# Shaping a nanobody against an LpdD-like chaperone-like protein

An isoleucine on a β-strand marks this site, offering a hydrophobic surface that two loops of the starting nanobody share. The target is an LpdD-like chaperone-like domain-containing protein, possibly just one domain of it.

Target sequence: MSTYDLKSIRLEIIEAGVDKVFLVTGGQAHIGAVSTFYVEQERVSGMTVHIPGHKEQELCERLARKAALQLKVTVTVIMGIHFDSITRMQIDEIVHTAEKLMDEQLSRAPEQTQLSEELQEEQPI

Starting nanobody: QVQLQESGGGLVQAGGSLRLSCATSTHISSIQELAWFRQAPGKEREFVAVLKTFNGRTDYANSVKNRFTISRDNAKNTVYLQMNSLKPEDTAVYYCAALKYVTVEPRDESNYNWGQGTQVTVSS

Folding the sequences together gives this model.
Amino acid sequence: MSTYDLKSIRLEIIEAGVDKVFLVTGGQAHIGAVSTFYVEQERVSGMTVHIPGHKEQELCERLARKAALQLKVTVTVIMGIHFDSITRMQIDEIVHTAEKLMDEQLSRAPEQTQLSEELQEEQPI
Amino acid sequence: QVQLQESGGGLVQAGGSLRLSCATSTHISSIQELAWFRQAPGKEREFVAVLKTFNGRTDYANSVKNRFTISRDNAKNTVYLQMNSLKPEDTAVYYCAALKYVTVEPRDESNYNWGQGTQVTVSS
Repeated sequence: MSTYDLKSIRLEIIEAGVDKVFLVTGGQAHIGAVSTFYVEQERVSGMTVHIPGHKEQELCERLARKAALQLKVTVTVIMGIHFDSITRMQIDEIVHTAEKLMDEQLSRAPEQTQLSEELQEEQPI
Repeated sequence: QVQLQESGGGLVQAGGSLRLSCATSTHISSIQELAWFRQAPGKEREFVAVLKTFNGRTDYANSVKNRFTISRDNAKNTVYLQMNSLKPEDTAVYYCAALKYVTVEPRDESNYNWGQGTQVTVSS
């Protein structure tokens, strides 16, 4: 469906051991960008591969960097969001929606300064 | 397609407690939302509780807040609904539901995979 519809934007999370893959799609989805970022020596590093669609590339990379930094694991974001004949305002709404979905998933994850403490559902010794 | 099997329903007196269980056919890590819905005779199915599996956040219908608790055991691939202070109006078939992705339109029933349901009857 190429008609503008923010409800068609979906985020799916796939575990690869401790690492994460986020698949973010919407509209007449086809993959436009893939970003992989990891944390090494307290820094986040990685790459983005894009297949036309410069808007997806920047958003895809931003989400992957954010998730990798907050989760302290390797993160791949795969993104394919396409709607026909959208306005600048609608592009901004798409970006905000994708960021909101990611932020909602990350909301419990602390910054890298969590000093080997665990916060929540895991635990105990 | 994830399969869901509820258990733990039964007859209980008002003020009592029950714990419902829902076994999933896949690891809970592959499911983004797990939820409970219920349907009383002659009424539409209604939302009860949801658990966002990745971050552990929960939400509840106003009618059950502070009485019901959704939880999970990842090792057993099971989600639970602890129901306390039960009332006759809680009488319904309770359904477990699963969603493998998140979207801005939460709790759209057409997107969920559904269990078979388990009957809860609360007598006065």

All structures and effects on binding here come from computation, with nothing measured. Numbering runs sequentially along each chain and follows no antibody scheme.

That isoleucine, target Ile13, meets binder Gln32 from CDR1 and Phe54 from CDR2, while CDR3 pairs with the backbone of the same strand. Every swap is made in the binder, on the best design so far. This parent sequence changes only when predicted affinity rises.

## Round 1

We begin with p.Phe54Met and p.Asn55Arg in CDR2. Phe54 rests against target Ile13, Lys20, Leu71 and Gln105, and Asn55 hydrogen-bonds to the backbone of target Glu104. Predicted affinity is much lower, and the complex cannot be modelled reliably. Flexible methionine may replace the ring poorly, or arginine may crowd its neighbours.

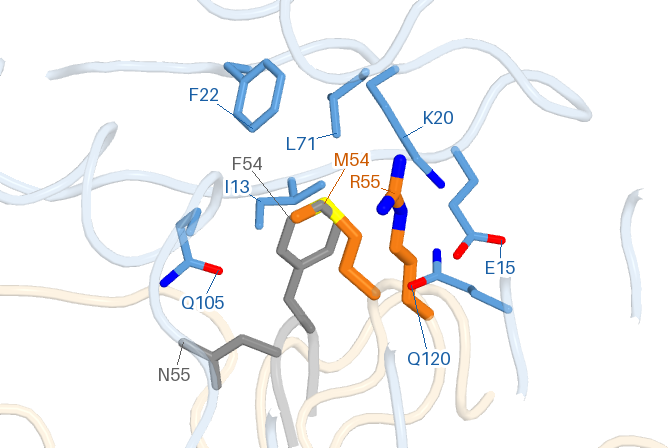
Swaps p.Phe54Met and p.Asn55Arg near target Ile13, Lys20 and Gln105, with old side chains gray, new ones orange and target residues blue. Throughout, dashed lines are the polar contacts of just the one model drawn; the text follows the consensus of the predictions, so the two can differ.

## Round 2

The swaps p.Ser29Gly (CDR1) and p.Arg57His (CDR2) sit at the rim, where Ser29 grazes target Ile13 and Glu15, and Arg57 grazes target Ser107 and Arg108. The pair lowers predicted affinity and leaves the docking uncertain. Such light contacts do not explain the loss, though glycine might loosen CDR1.

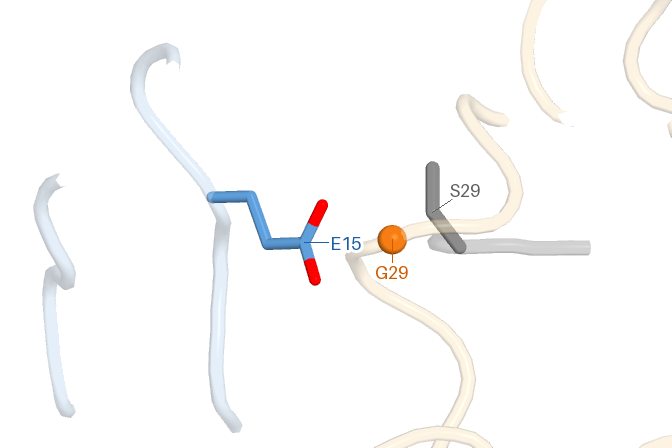
The p.Ser29Gly swap beside target Glu15.

## Round 3

Here p.Phe54Gly removes the ring lying on target Ile13, while p.Thr103Ser trims a CDR3 residue that hydrogen-bonds to the target backbone at Lys7 and Ile9. Predicted affinity falls sharply, with no dependable binding geometry. Since serine keeps a hydroxyl, the missing ring is the likelier cause.

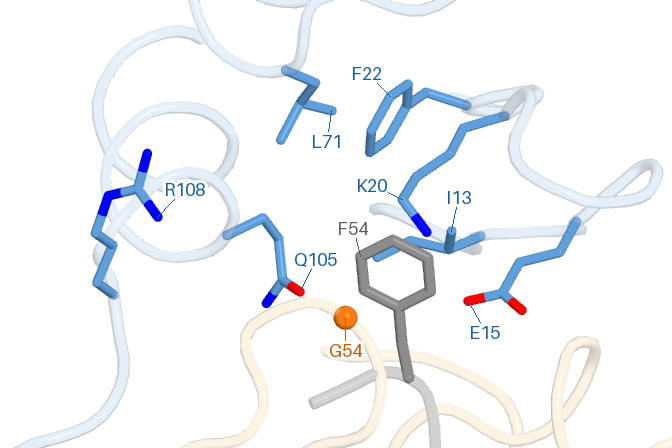
The p.Phe54Gly swap among target Ile13, Lys20, Phe22 and Leu71.

## Round 4

This round combines p.Asn55Thr and p.Val102Thr. Asn55 bonds to target Glu104; Val102, in CDR3, pairs backbones with target Leu11 and nestles against it and Gln105. The result is far lower predicted affinity and no trustworthy placement. Threonine matches valine's shape but may bring a hydroxyl into a greasy contact, although the CDR2 swap could also contribute.

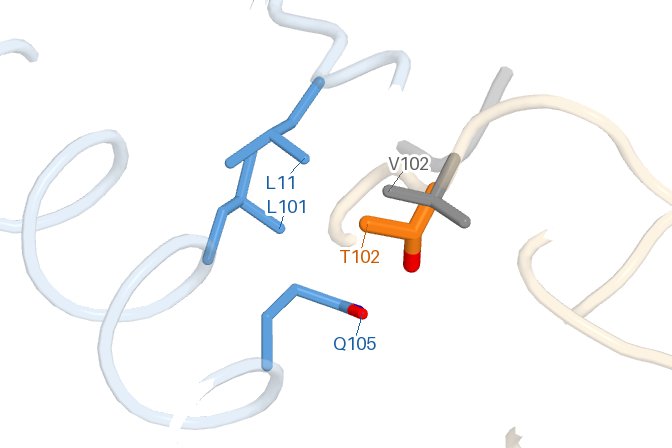
The p.Val102Thr swap with target Leu11, Leu101 and Gln105.

## Round 5

With p.Ser29Asp and p.Phe54Ile, an acid replaces the serine skimming target Glu15, and a branched chain replaces the ring on target Ile13. Predicted affinity comes out lower. Ile54 still reaches target Ile13, Phe22, Leu71 and Gln105, but the nanobody shifts and, despite some new contacts, loses its bonds to the target backbone at Glu104 and Lys7. Shape may matter here as well as hydrophobicity.

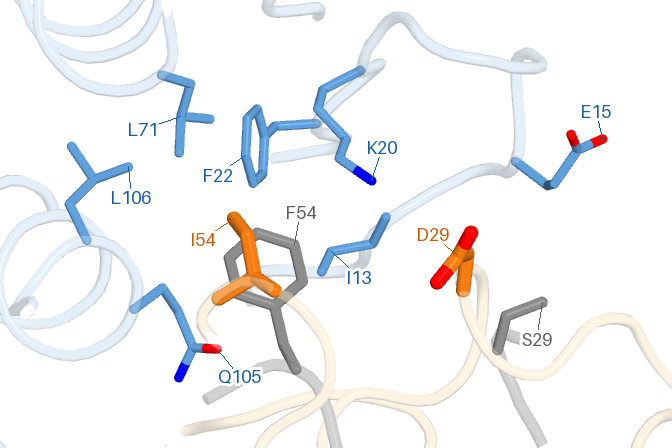
Swaps p.Phe54Ile and p.Ser29Asp near target Ile13, Glu15, Lys20 and Phe22.

## Round 6

Both p.Lys52Arg (CDR2) and p.Glu105Asp (CDR3) preserve charge. Lys52 has no stable partner, while binder Glu105 leans on target Lys7. Predicted affinity is much higher, and both swaps enter the parent sequence.

In a shifted pose, Arg52 forms a salt bridge with target Glu104, and Asn55 adds a bond to the backbone of target Gln105. Binder Asp105 lets go of the target, Thr103 loses its backbone partners, and Val104 leaves target Leu101. Arginine's longer reach plausibly anchors CDR2 on the helix, though neither swap is tested alone.

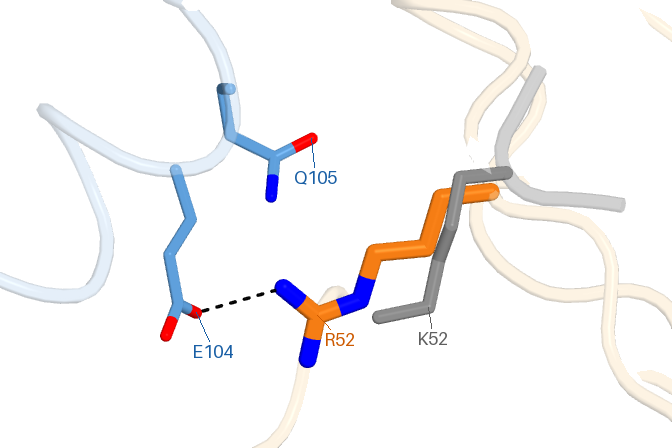
The p.Lys52Arg swap with target Glu104 and Gln105.

## Round 7

Next come p.Val102Tyr and p.Asn111Asp in CDR3, where Val102 lies on target Leu11 and Gln105, and Asn111 brushes target Arg10. Relative to the new parent sequence, predicted affinity is lower. Tyr102 keeps valine's contacts and Asp111 makes none, but Arg52 loses its salt bridge and approaches the like charge of target Arg108. The bulky ring may lever the nanobody out of position.

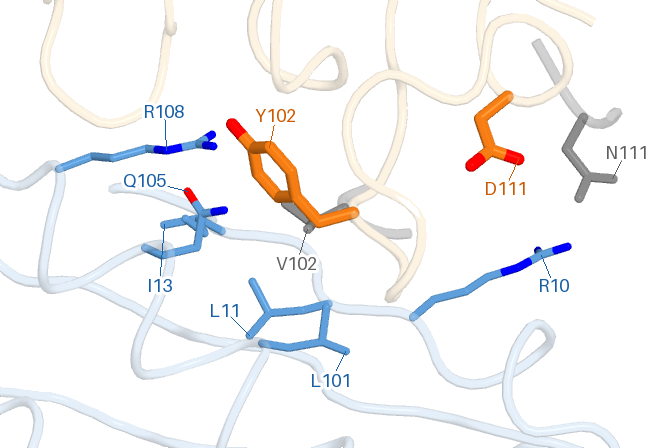
Swaps p.Val102Tyr and p.Asn111Asp near target Arg10, Leu11 and Gln105.

## Round 8

CDR2 receives p.Asn55Ser and p.Arg57Glu. Asn55 bonds to the target backbone at Glu104 and Gln105; Arg57 bonds to target Ser107, close to positively charged Arg108. Predicted affinity is essentially unchanged, so the parent sequence stays. Ser55 merely rests on target Gln105, while Glu57 keeps the Ser107 bond. Relief of repulsion may offset the lost hydrogen bonds.

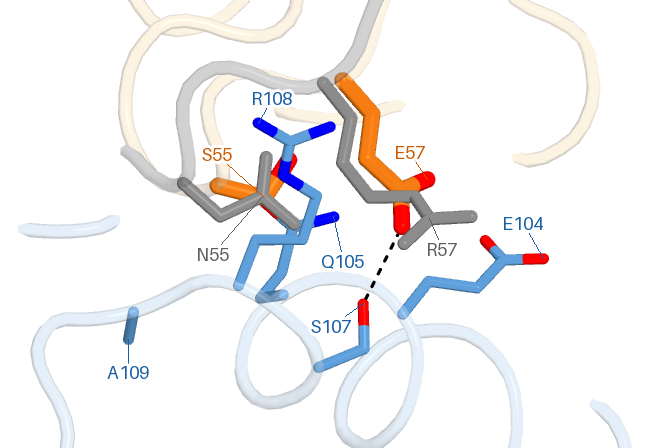
Swaps p.Asn55Ser and p.Arg57Glu beside target Glu104, Gln105, Ser107 and Arg108.

## Round 9

Now p.Phe54Trp enlarges the ring on target Ile13 and Lys20, and p.Asn55Ala removes the amide bonding to the target helix's end. Predicted affinity drops steeply, and no convincing complex emerges. Since losing that amide is tolerated in round 8, an oversized indole is the stronger suspect.

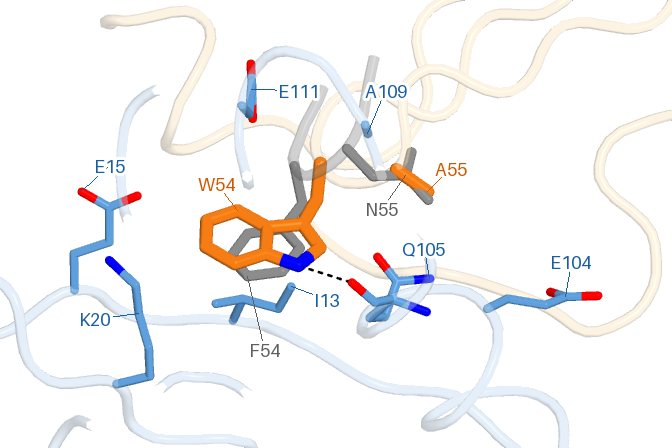
Swaps p.Phe54Trp and p.Asn55Ala with target Ile13, Lys20, Glu104 and Gln105.

## Round 10

In CDR3, p.Leu99Asn changes a residue with no lasting target contact, and p.Thr103Lys changes one that now only skims target Ile9 and Leu101. This design has higher predicted affinity and becomes the parent sequence.

Neither new side chain engages the target appreciably, so direct contacts do not explain the gain. Elsewhere, binder Phe54, Arg57 and Val104 pick up target Phe22, Ala109 and Lys7, respectively, perhaps through a subtle change in loop conformation.

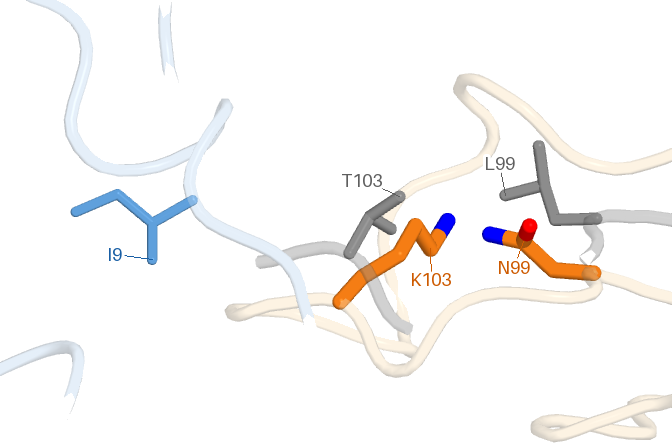
Swaps p.Thr103Lys and p.Leu99Asn with target Ile9.

## Round 11

The swaps are p.Thr58Phe in CDR2 and p.Tyr101Gln in CDR3. Thr58 lightly meets the target's tail, while Tyr101 lies across target Arg10 and Glu12. Together they give lower predicted affinity. Phe58 finds no partner, Gln101 keeps only Arg10, and the repositioned Phe54 leaves target Phe22. A ring at 101 may span the charged pair better.

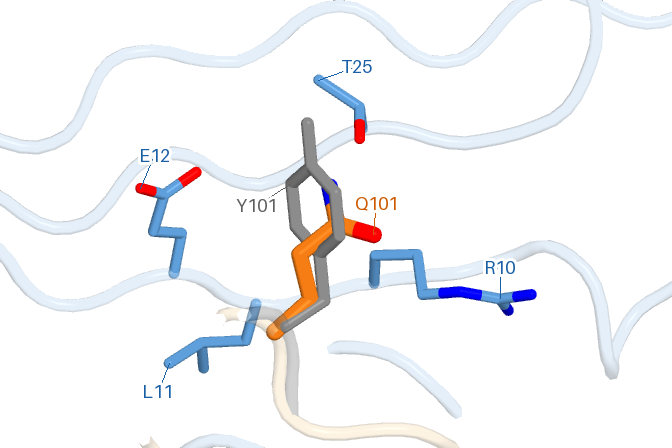
The p.Tyr101Gln swap over target Arg10, Leu11 and Glu12.

## Round 12

Here p.Tyr101Asp replaces the ring over target Arg10 and Glu12, and p.Lys103Ile alters a glancing contact with target Leu101. Predicted affinity ends up far lower. Ile103 remains peripheral, while Asp101 salt-bridges to Arg10 but sits near the negative Glu12. That repulsion, plus a lost bond from binder Gln32 to target Ile13, may outweigh the bridge.

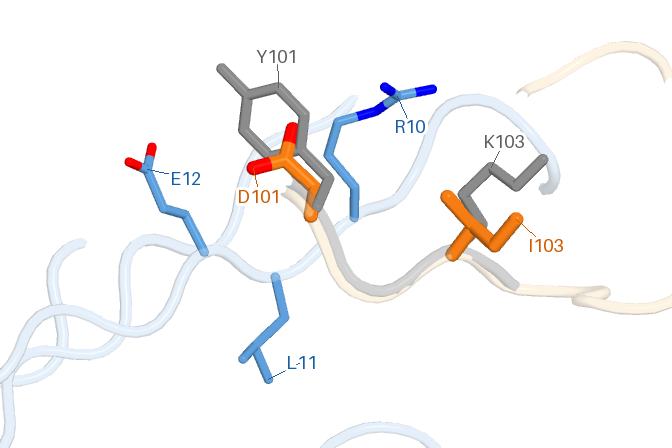
Swaps p.Tyr101Asp and p.Lys103Ile near target Arg10, Leu11 and Glu12.

## Round 13

Back in CDR2, p.Phe54Ile accompanies p.Gly56Ser. Phe54 now touches target Ile13, Lys20, Phe22 and Gln105, and Gly56 just reaches target Ala109. A large fall in predicted affinity follows. Ile54 retains only Gln105, Ser56 has no steady partner, and Arg57 loses its bond to target Arg108. Isoleucine probably covers this patch poorly, and serine may also strain the loop.

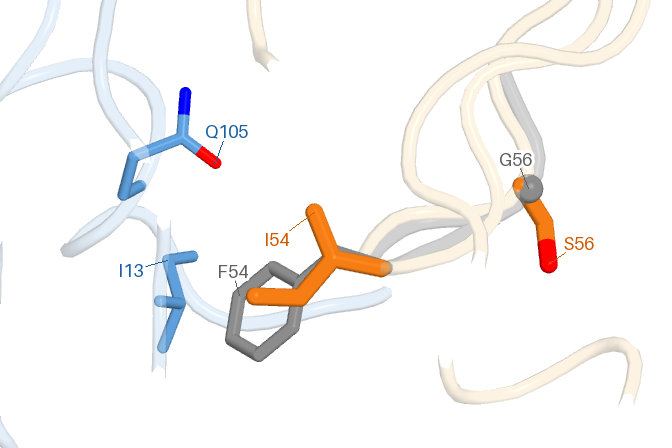
Swaps p.Phe54Ile and p.Gly56Ser near target Ile13 and Gln105, with the old binder superimposed on the new pose.

## Round 14

The swaps p.Tyr101Thr and p.Val102Ser shrink the residues covering the target strand from Arg10 to Glu12. They leave predicted affinity much lower. Thr101 no longer reaches Glu12. Ser102 keeps the backbone pairing with target Leu11 and hydrogen-bonds to target Gln105, but loses valine's packing, suggesting that polar bonds do not replace side-chain coverage here.

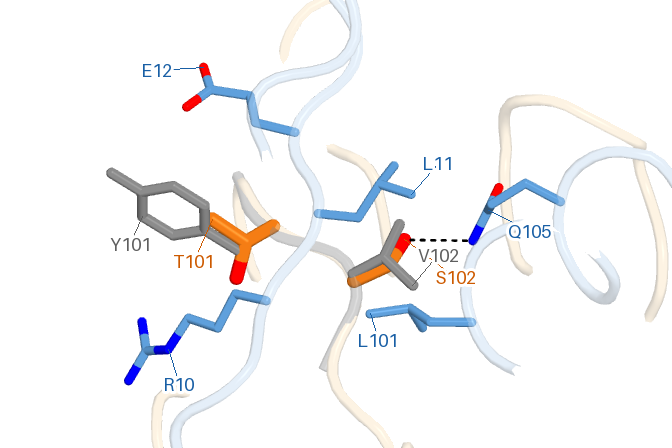
Swaps p.Val102Ser and p.Tyr101Thr with target Arg10, Leu11, Glu12 and Gln105.

## Round 15

In this round, p.Phe54Tyr adds a hydroxyl to the ring touching target Phe22, and p.Asn55Lys replaces the amide bonded to the target backbone at Glu104, Gln105 and Ser107. Predicted affinity is far below that of the parent sequence. Tyr54 loses Phe22, and Lys55 bonds to the backbone of target Gln105 and Leu106. Either the hydroxyl or the longer lysine could explain the accompanying shift in pose.

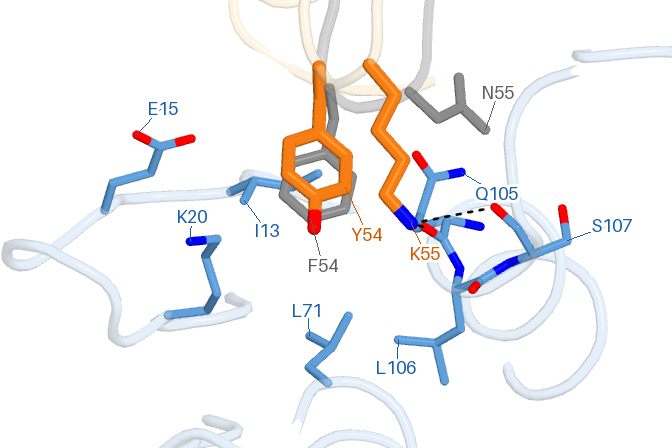
Swaps p.Phe54Tyr and p.Asn55Lys among target Ile13, Lys20, Gln105 and Leu106.

## Round 16

Both p.Gly56Asn and p.Thr58Lys change marginal contacts, Gly56 with target Ala109 and Thr58 with target Glu122, Gln123 and Ile125. Predicted affinity holds about level, and neither swap is kept. Asn56 stays marginal, while Lys58 salt-bridges to target Glu117. A bridge to a presumably mobile tail may be worth little.

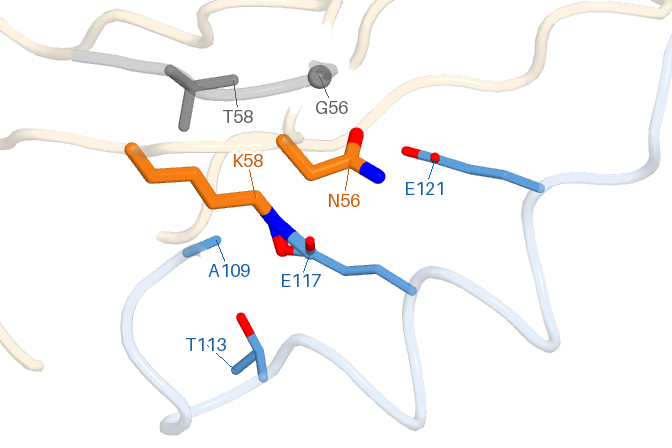
Swaps p.Thr58Lys and p.Gly56Asn near target Ala109, Thr113, Glu117 and Glu121.

## Round 17

Here p.Phe54Leu makes the contact with target Ile13 and Gln105 aliphatic, and p.Tyr101Phe takes the hydroxyl from the ring on target Arg10 and Glu12. Predicted affinity is substantially lower, a large loss for such conservative swaps. The pose moves and Leu54 loses Gln105, while Phe101 keeps both partners. These modest changes do not fully explain the drop.

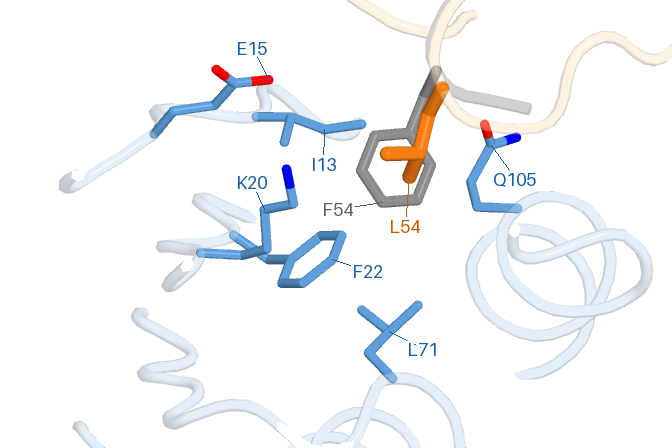
The p.Phe54Leu swap among target Ile13, Lys20, Phe22 and Gln105.

## Round 18

Charges arrive through p.Gly56Asp, at the fringe by target Ala109, and p.Tyr101Arg, replacing the ring on target Arg10 and Glu12. Predicted affinity turns out much lower. Asp56 makes no stable contact; Arg101 keeps both partners and salt-bridges to Glu12, but CDR2 loses contact with target Phe22 and Ala109. Arginine may suit this mixed-charge surface poorly, or aspartate may distort CDR2.

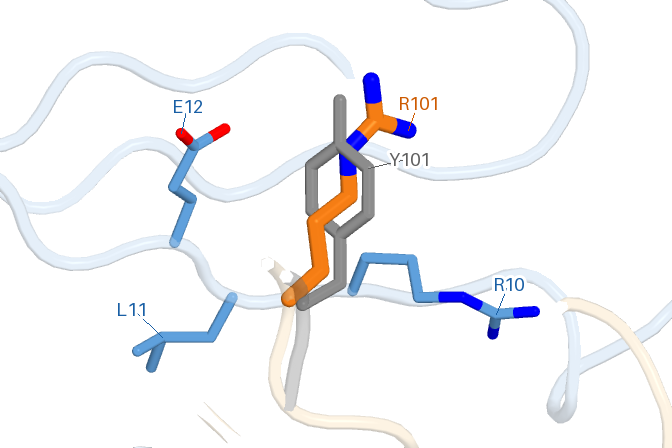
The p.Tyr101Arg swap over target Arg10, Leu11 and Glu12.

## What the target wants from a binder

The best design comes from round 10 and carries p.Lys52Arg, p.Leu99Asn, p.Thr103Lys and p.Glu105Asp. Its predicted affinity is much higher than the starting nanobody's, and its interface is confidently modelled.

Final nanobody: QVQLQESGGGLVQAGGSLRLSCATSTHISSIQELAWFRQAPGKEREFVAVLRTFNGRTDYANSVKNRFTISRDNAKNTVYLQMNSLKPEDTAVYYCAANKYVKVDPRDESNYNWGQGTQVTVSS

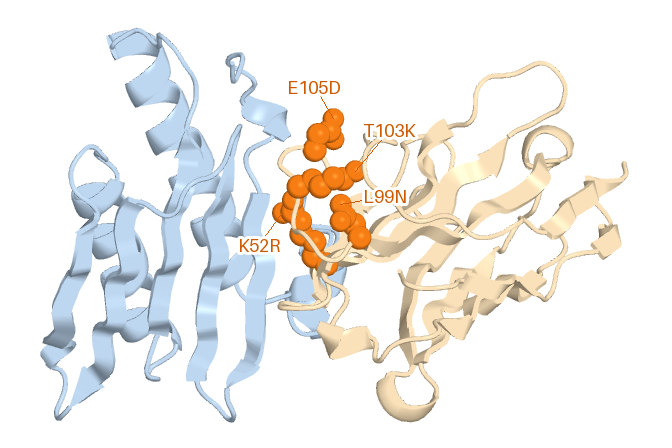
The whole final complex, with the target pale blue, the binder pale orange and side chains that differ from the start as orange spheres.

The predictions favor phenylalanine at binder position 54, against target Ile13, Lys20, Phe22 and Gln105. Along the target strand, they favor tyrosine at 101 across Arg10 and Glu12, and compact, hydrophobic valine at 102 on Leu11. Every design altering one of these has lower predicted affinity, although swaps always come in pairs, so individual blame remains an inference. Binder Gln32 and Val104 also contact the target but are never varied.

At the target helix, the predictions favor arginine at binder position 52 reaching Glu104, with a small polar residue at 55 nearby. Binder positions 99, 103 and 105 appear to leave room for change. The predictions argue against resizing the ring at 54, placing either charge at 101, or making 102 polar or bulky, and a new salt bridge is no reason to give up close packing.